The binder covers a patch of the probable molybdenum cofactor guanylyltransferase from Kurthia formed by two helices, the start of the chain and neighbouring loops. This surface mixes small hydrophobic residues with polar side chains and exposed backbone. All structures are computed, and every outcome comes from a predicted interface score, untested by experiment.

Target: MNITGVILAGGKSSRYGKPKMFERFRGRPLYKVAVDAFEKNALPVVIATNETLLSHFSDENVTFITEQTPHEGPLYALTHVMEQVESDWYFVVAADMPFIDAAFIATLCRQITANCDAVIPTSNDNWQPLAALYHRRALEQAKQALFDNQRSMRALLHQVRVSFVEMNDTTTFLNINAVEDWPQGDKGDNK

Starting binder: SLDPFSPEYKEFILANIRRRLSQYRRKIRSEARRGASPRVQRKTRDEFARFKRLAKRIEAELKAQ

Predicted structure:
């Protein structure tokens, strides 16, 4: 069973006007927190971004998947990765989550079952679709959602078999903007 | 929470490493066949050797438990 780490790094933060994922966090660019967490699990890493941001990345051991067109949302980015990169499962994380770590990744991967198409952390009905697992079987539903002009991860999740994993501590899921404000898990798709 | 020293965590990592080793073997052959630069081929072989050493270390740790 192949698992690929996918870092969604194509979005813009409207709050700051610049991608915060390149700012340093604990001595390294913020996006490298997720890269390092995947690598500690010996998982291959894909960074989904766009051509205007590509030159800001310095990693030589990751695969880059890029788009010409500006920001189409996280569902489009994941779908594009699934079309370009062969894997059974895709562990999707947003590039601006400073508290993603290797233990969380391993814990969620152990929750994979044969009867689900996505494994989604939740706390009090607050879904974390941008720190979650998606099976390749979800690709056709993702393409249909995009054809229907639905761009959110939640639109996909309503169309597939979801295994929800209750998590007691939500610190893992804070993004860098939410370190100053409390996050809403259903807005992990950039709004 | 998953203990990073648990046998279950080590088995998970080892399975991932073995998949990476298989991918790197294929990549080494492809780079040789298409005549990739010596620097590219050396980088790929160095990564393969690194994962191979890590796999042996984890296997030894599992046997010691």

The 65-residue minibinder has an opening loop and two helices. All swaps are in the binder, and each variant is made from and compared with the baseline, the best design so far.

## Variant 1

What happens with Ile13→Val in helix 1 and Leu54→Trp in helix 2?

Result: The variant is superior by the score and becomes the baseline. Val13 rests against target Asn41, as isoleucine did. Leu54 had no lasting contact, whereas the larger tryptophan reaches target Lys40 and Ala42, plausibly contributing to the gain.

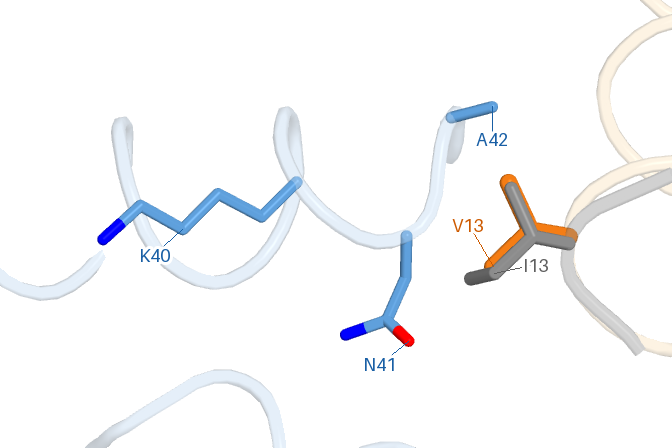
Ile13→Val near target Lys40, Asn41 and Ala42, with the old side chain gray, the new one orange and target residues blue. Here and below, any dashes link polar atoms that lie close in one sampled model; the text counts only contacts that most of the models share.

## Variant 2

How do Gln23→Ile in helix 1 and Glu47→Tyr in helix 2 fare?

Result: They are inferior by the score. Position 23 loses its faint contact with target Asn2, while Tyr47 leans on target Asn61, which glutamate only grazed. These contacts do not explain the decline.

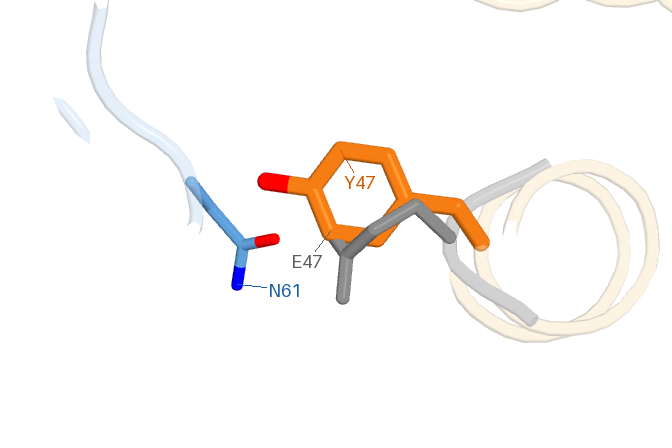
Glu47→Tyr beside target Asn61.

## Variant 3

What follows from Val13→Ile and Arg20→Asn, both in helix 1?

Result: The score rates this pair inferior. Position 13 still meets target Asn41. Asn20 hydrogen-bonds to the backbone of target Ala42 but gives up arginine's contact with target Pro44, so the shorter reach may be costly.

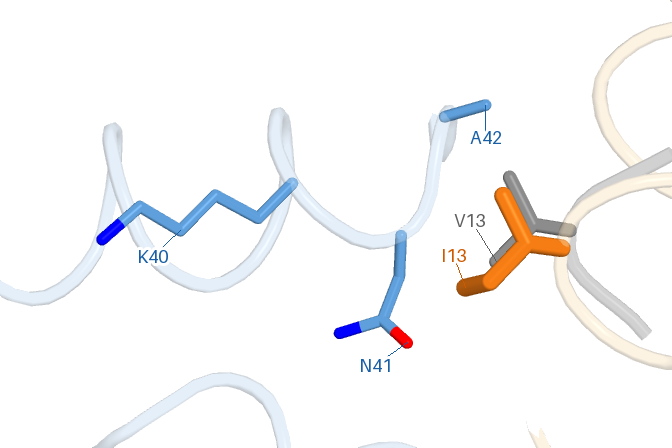
Val13→Ile near target Lys40, Asn41 and Ala42.

## Variant 4

What do Leu2→Phe in the opening loop and Lys43→Leu in helix 2 do?

Result: The score is essentially unchanged, and the baseline stays. Phe2 keeps target Ala106 and adds Ala103, but loses Arg110 and a backbone hydrogen bond to Thr107. Binder position 43 remains peripheral. New polar contacts elsewhere may offset the losses.

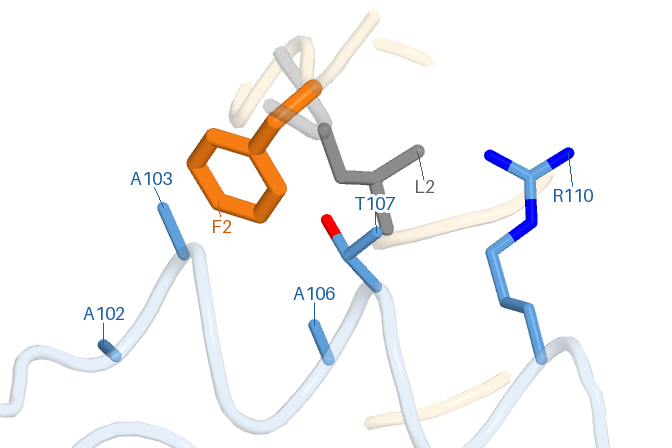
Leu2→Phe among target Ala103, Ala106, Thr107 and Arg110.

## Variant 5

How does helix 1 respond to Glu8→Phe and Asn16→Ser?

Result: The variant is far inferior by the score. Phe8 still lies against target Arg110, but without a complementary charge. The shorter Ser16 keeps the hydrogen bond to target Asn41's backbone and the contact with Ala42, yet misses Leu43. Either change could be responsible.

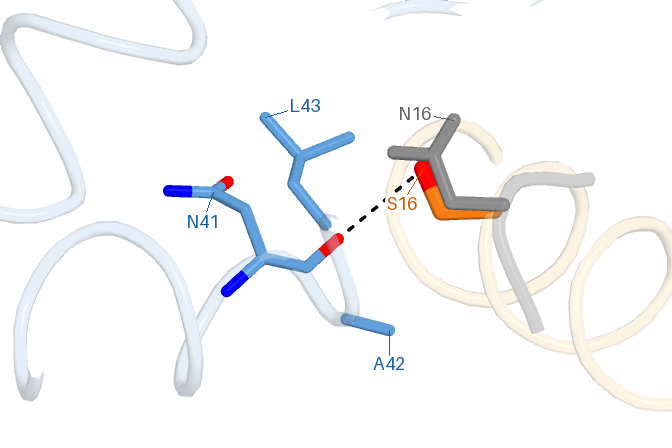
Asn16→Ser beside target Asn41, Ala42 and Leu43.

## Variant 6

What comes of Leu2→Arg in the loop with Trp54→Leu in helix 2?

Result: By the score, this is far inferior, and the binder cannot be placed reliably. Arg2 would put positive charge where leucine met target Ala106 and Arg110. Leu54 removes the ring that covered target Lys40 and Ala42.

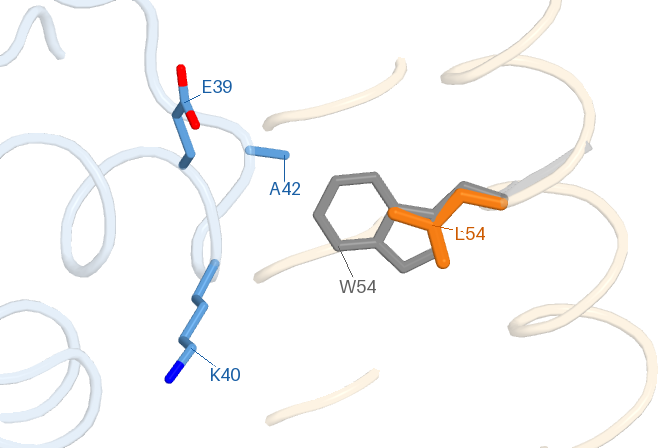
Trp54→Leu, overlaid on the earlier pose, near target Glu39, Lys40 and Ala42.

## Variant 7

What about Ser1→Met and Leu2→Glu in the loop, plus Val13→Thr and Arg20→Phe in helix 1?

Result: The combination scores as far inferior, with no dependable binding position. Leu2, Val13 and Arg20 previously lay against target Ala106, Asn41 and Pro44, respectively. Making the first two polar may weaken that packing, but no swap is isolated.

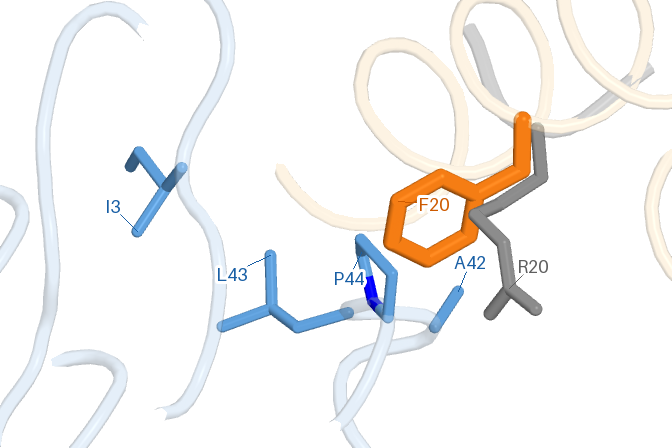
Arg20→Phe, overlaid on the earlier pose, near target Ala42, Leu43 and Pro44.

## Variant 8

How do Ile17→Lys, Arg20→Thr, Glu47→Asp and Phe51→Tyr perform across the two helices?

Result: Together they are inferior by the score. Thr20 retains target Pro44, and Tyr51 replaces packing on target Ala42 with a hydrogen bond to its backbone. Positions 17 and 47 remain marginal. Binder Glu8, Phe12 and Arg19 lose contacts with target Arg110, Ile3 and Asn2, respectively, perhaps outweighing the new hydrogen bonds.

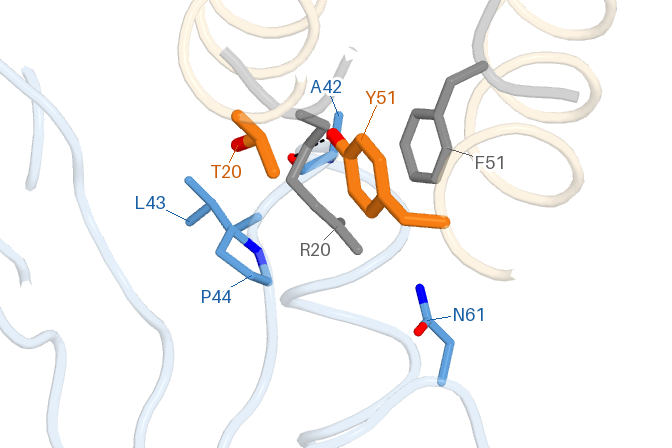
Arg20→Thr and Phe51→Tyr near target Ala42, Leu43, Pro44 and Asn61.

## Variant 9

Where do Glu8→Ile in helix 1 and Phe51→Glu in helix 2 leave the design?

Result: They leave it far inferior by the score. Ile8 touches target Arg110 but cannot attract its charge. Glu51 loses phenylalanine's contact with target Ala42, whose methyl group offers little to a carboxylate. Binder Arg20 also shifts from target Pro44 to Ala42.

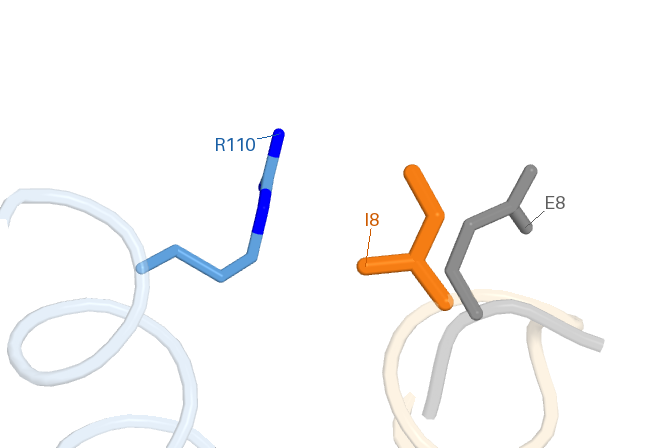
Glu8→Ile beside target Arg110.

## Variant 10

What is the effect of Arg19→Leu in helix 1 and Phe51→Leu in helix 2?

Result: The variant scores about level and is not kept. Leu19 holds target Asn2 but loses Met1, including the backbone hydrogen bond, and Leu51 falls short of target Ala42. Those contacts appear dispensable, though a new hydrogen bond from binder Tyr9 to target Asn41 may compensate.

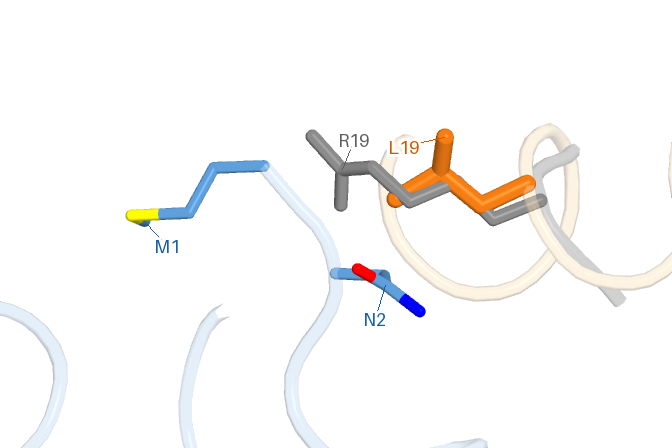
Arg19→Leu beside target Met1 and Asn2.

## Variant 11

What happens when Glu8→His and Tyr9→Trp in helix 1 join Lys43→Glu and Phe51→Leu in helix 2?

Result: The score marks this far inferior, and the docking becomes uncertain. Leu51 was tolerated in variant 10, which shifts suspicion to the other swaps. His8 removes the acid beside target Arg110, Trp9 may crowd target Ala106, and Glu43 could repel target Glu60.

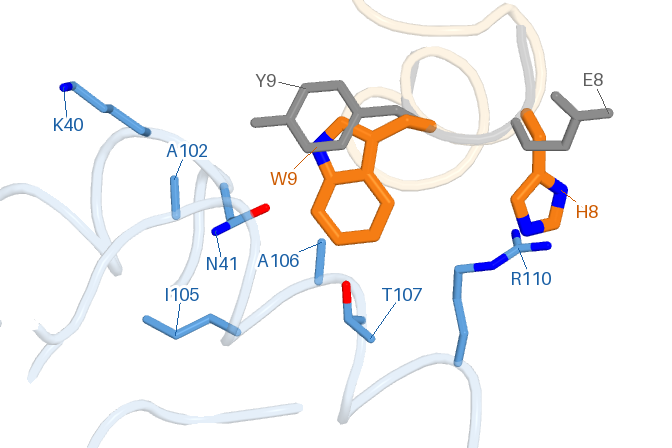
Tyr9→Trp and Glu8→His, overlaid on the earlier pose, near target Asn41, Ala106 and Arg110.

## Variant 12

How does Leu2→Phe in the loop fare alongside Arg20→Asp in helix 1?

Result: This pairing is far inferior by the score and yields no trustworthy arrangement. Phe2 was tolerated in variant 4, making Asp20 the likelier cause. A short acid probably substitutes poorly for the long arginine that lay against target Pro44.

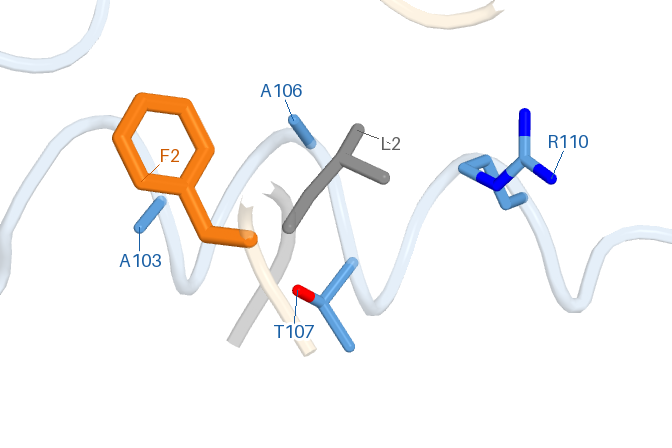
Leu2→Phe, overlaid on the earlier pose, near target Ala103, Ala106, Thr107 and Arg110.

## Variant 13

What do Glu8→Ala and Ile17→Phe do in helix 1?

Result: They make the design far inferior by the score, with its placement unresolved. Ala8 lacks the length and charge glutamate offered target Arg110. Phe17 adds bulk where isoleucine just brushed target Ala42, so crowding is also possible.

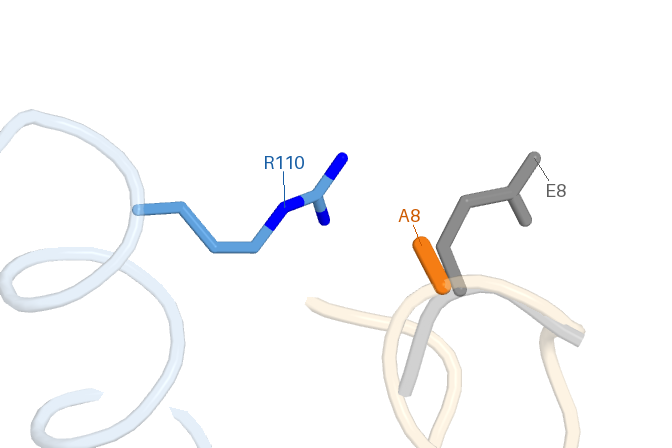
Glu8→Ala near target Arg110.

## Variant 14

What follows from Ser1→Leu, Phe12→Tyr, Arg19→Lys and Glu47→Gln, spanning the loop and both helices?

Result: The variant is far inferior by the score, and no reliable complex emerges. Positions 1 and 47 were peripheral, and position 19 has tolerated leucine. Phe12 nestled among target Ile3, Asn41, Ala106 and Cys109, so an added hydroxyl in this largely hydrophobic spot is the main suspect.

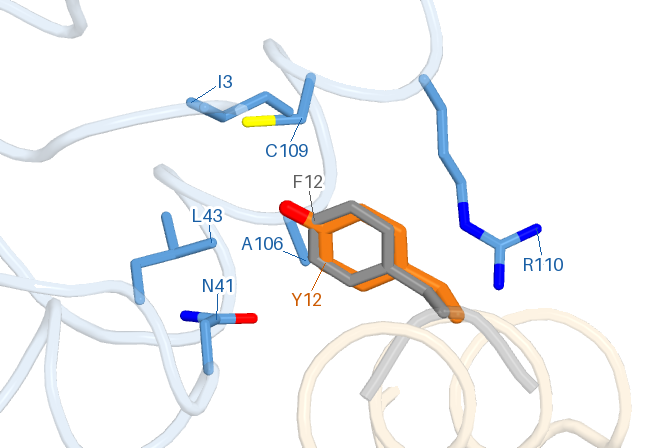
Phe12→Tyr among target Ile3, Asn41, Ala106 and Cys109.

## Variant 15

How do Ala49→Arg and Trp54→Leu, both in helix 2, compare?

Result: The score finds them inferior. Position 49 makes no lasting contact either way, while Leu54 loses target Lys40 and Ala42. Binder Phe12 also loses target Ile3, a contact that arrived in variant 1. This supports a role for the tryptophan.

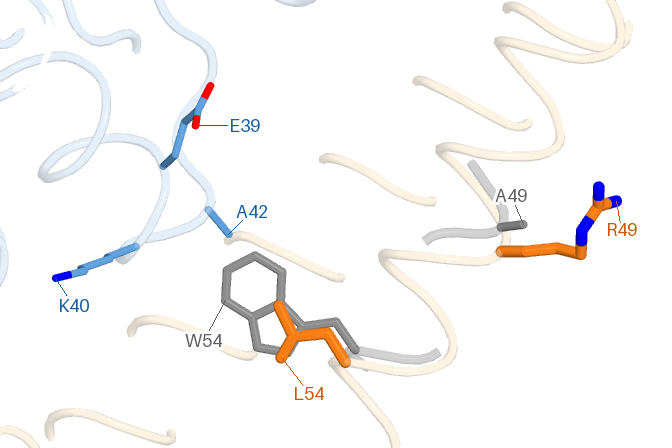
Trp54→Leu and Ala49→Arg, with target Glu39, Lys40 and Ala42.

## Variant 16

What comes of Pro4→Glu in the loop and Leu21→Ile in helix 1?

Result: Superior by the score, this variant becomes the baseline. Proline had no regular target partner, but Glu4 forms a salt bridge with target Lys40. Position 21 stays off the interface, so the charge pair is the likelier source of the gain.

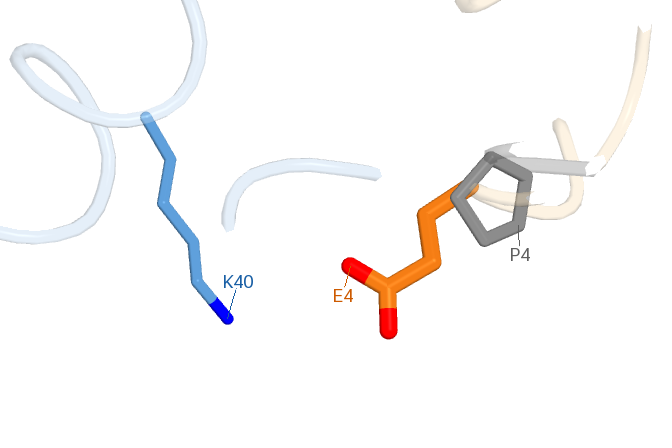
Pro4→Glu beside target Lys40.

## Variant 17

What is the effect of Arg26→Ala in helix 1 and Phe48→His in helix 2?

Result: The score barely moves, and the baseline stands. Neither position engages the target before or after, which fits the outcome, although binder Glu47 now settles against target Asn61.

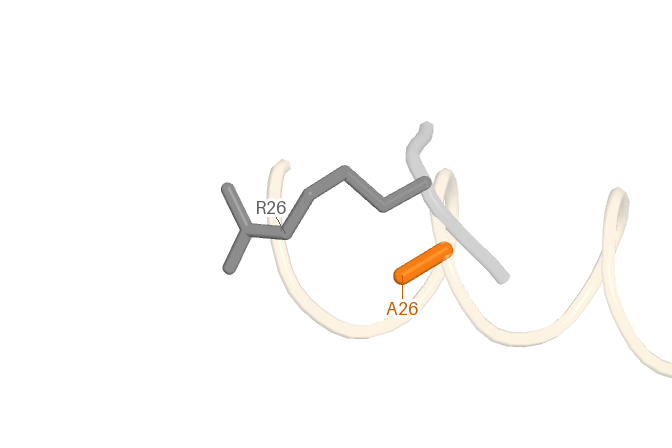
Arg26→Ala, with no target residue close enough to draw.

## Variant 18

How do Phe5→Asn in the loop, Ile17→Ala and Gln23→Asp in helix 1, and Phe48→His in helix 2 perform?

Result: The set is superior by the score and is kept. Ala17 only skims target Ala42, where isoleucine had packed, and the other three make no sustained contact. Elsewhere, binder Tyr9 hydrogen-bonds to target Asn41, Arg20 bonds to target Leu43's backbone, and Glu47 meets target Asn61. The benefit may be indirect, and no single swap can be credited.

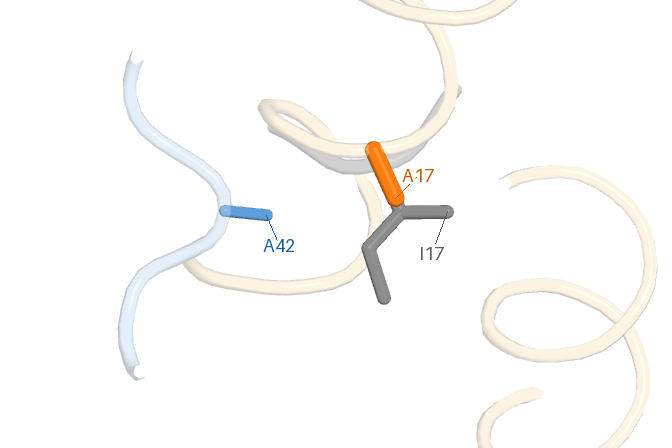
Ile17→Ala beside target Ala42.

## What the target wants

The best design combines the swaps of variants 1, 16 and 18. It is far superior to the start by the score, with a confidently predicted interface.

Final binder: SLDENSPEYKEFVLANARRRISDYRRKIRSEARRGASPRVQRKTRDEHARFKRWAKRIEAELKAQ

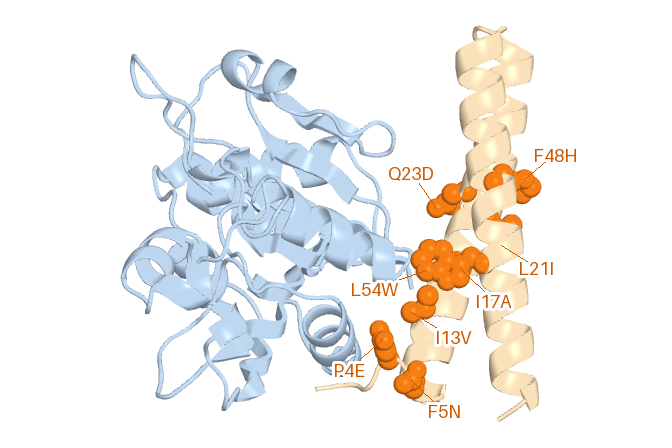
The final complex, with the target pale blue, the binder pale orange and side chains that differ from the start as orange spheres.

The predictions favor a hydrophobic centre: binder Phe12 among target Ile3, Asn41, Ala106 and Cys109, with Leu2 and Tyr9 on Ala106 and Val13 on Asn41. Binder Asn16 and the long Arg20 supply hydrogen bonds to the backbone of target residues 41 to 43, while the broad Trp54 ring covers target Lys40 and Ala42. Acids suit the basic rim, with binder Glu4 by target Lys40 and Glu8 by target Arg110.

Binder positions 19 and 51 tolerate leucine, and position 2 tolerates phenylalanine. The predictions disfavor replacing Glu8 or Arg20, shrinking Asn16 or Trp54, adding a hydroxyl to Phe12, and placing charge at positions 2 or 51. Because the swaps always come in groups, each of these preferences remains an inference.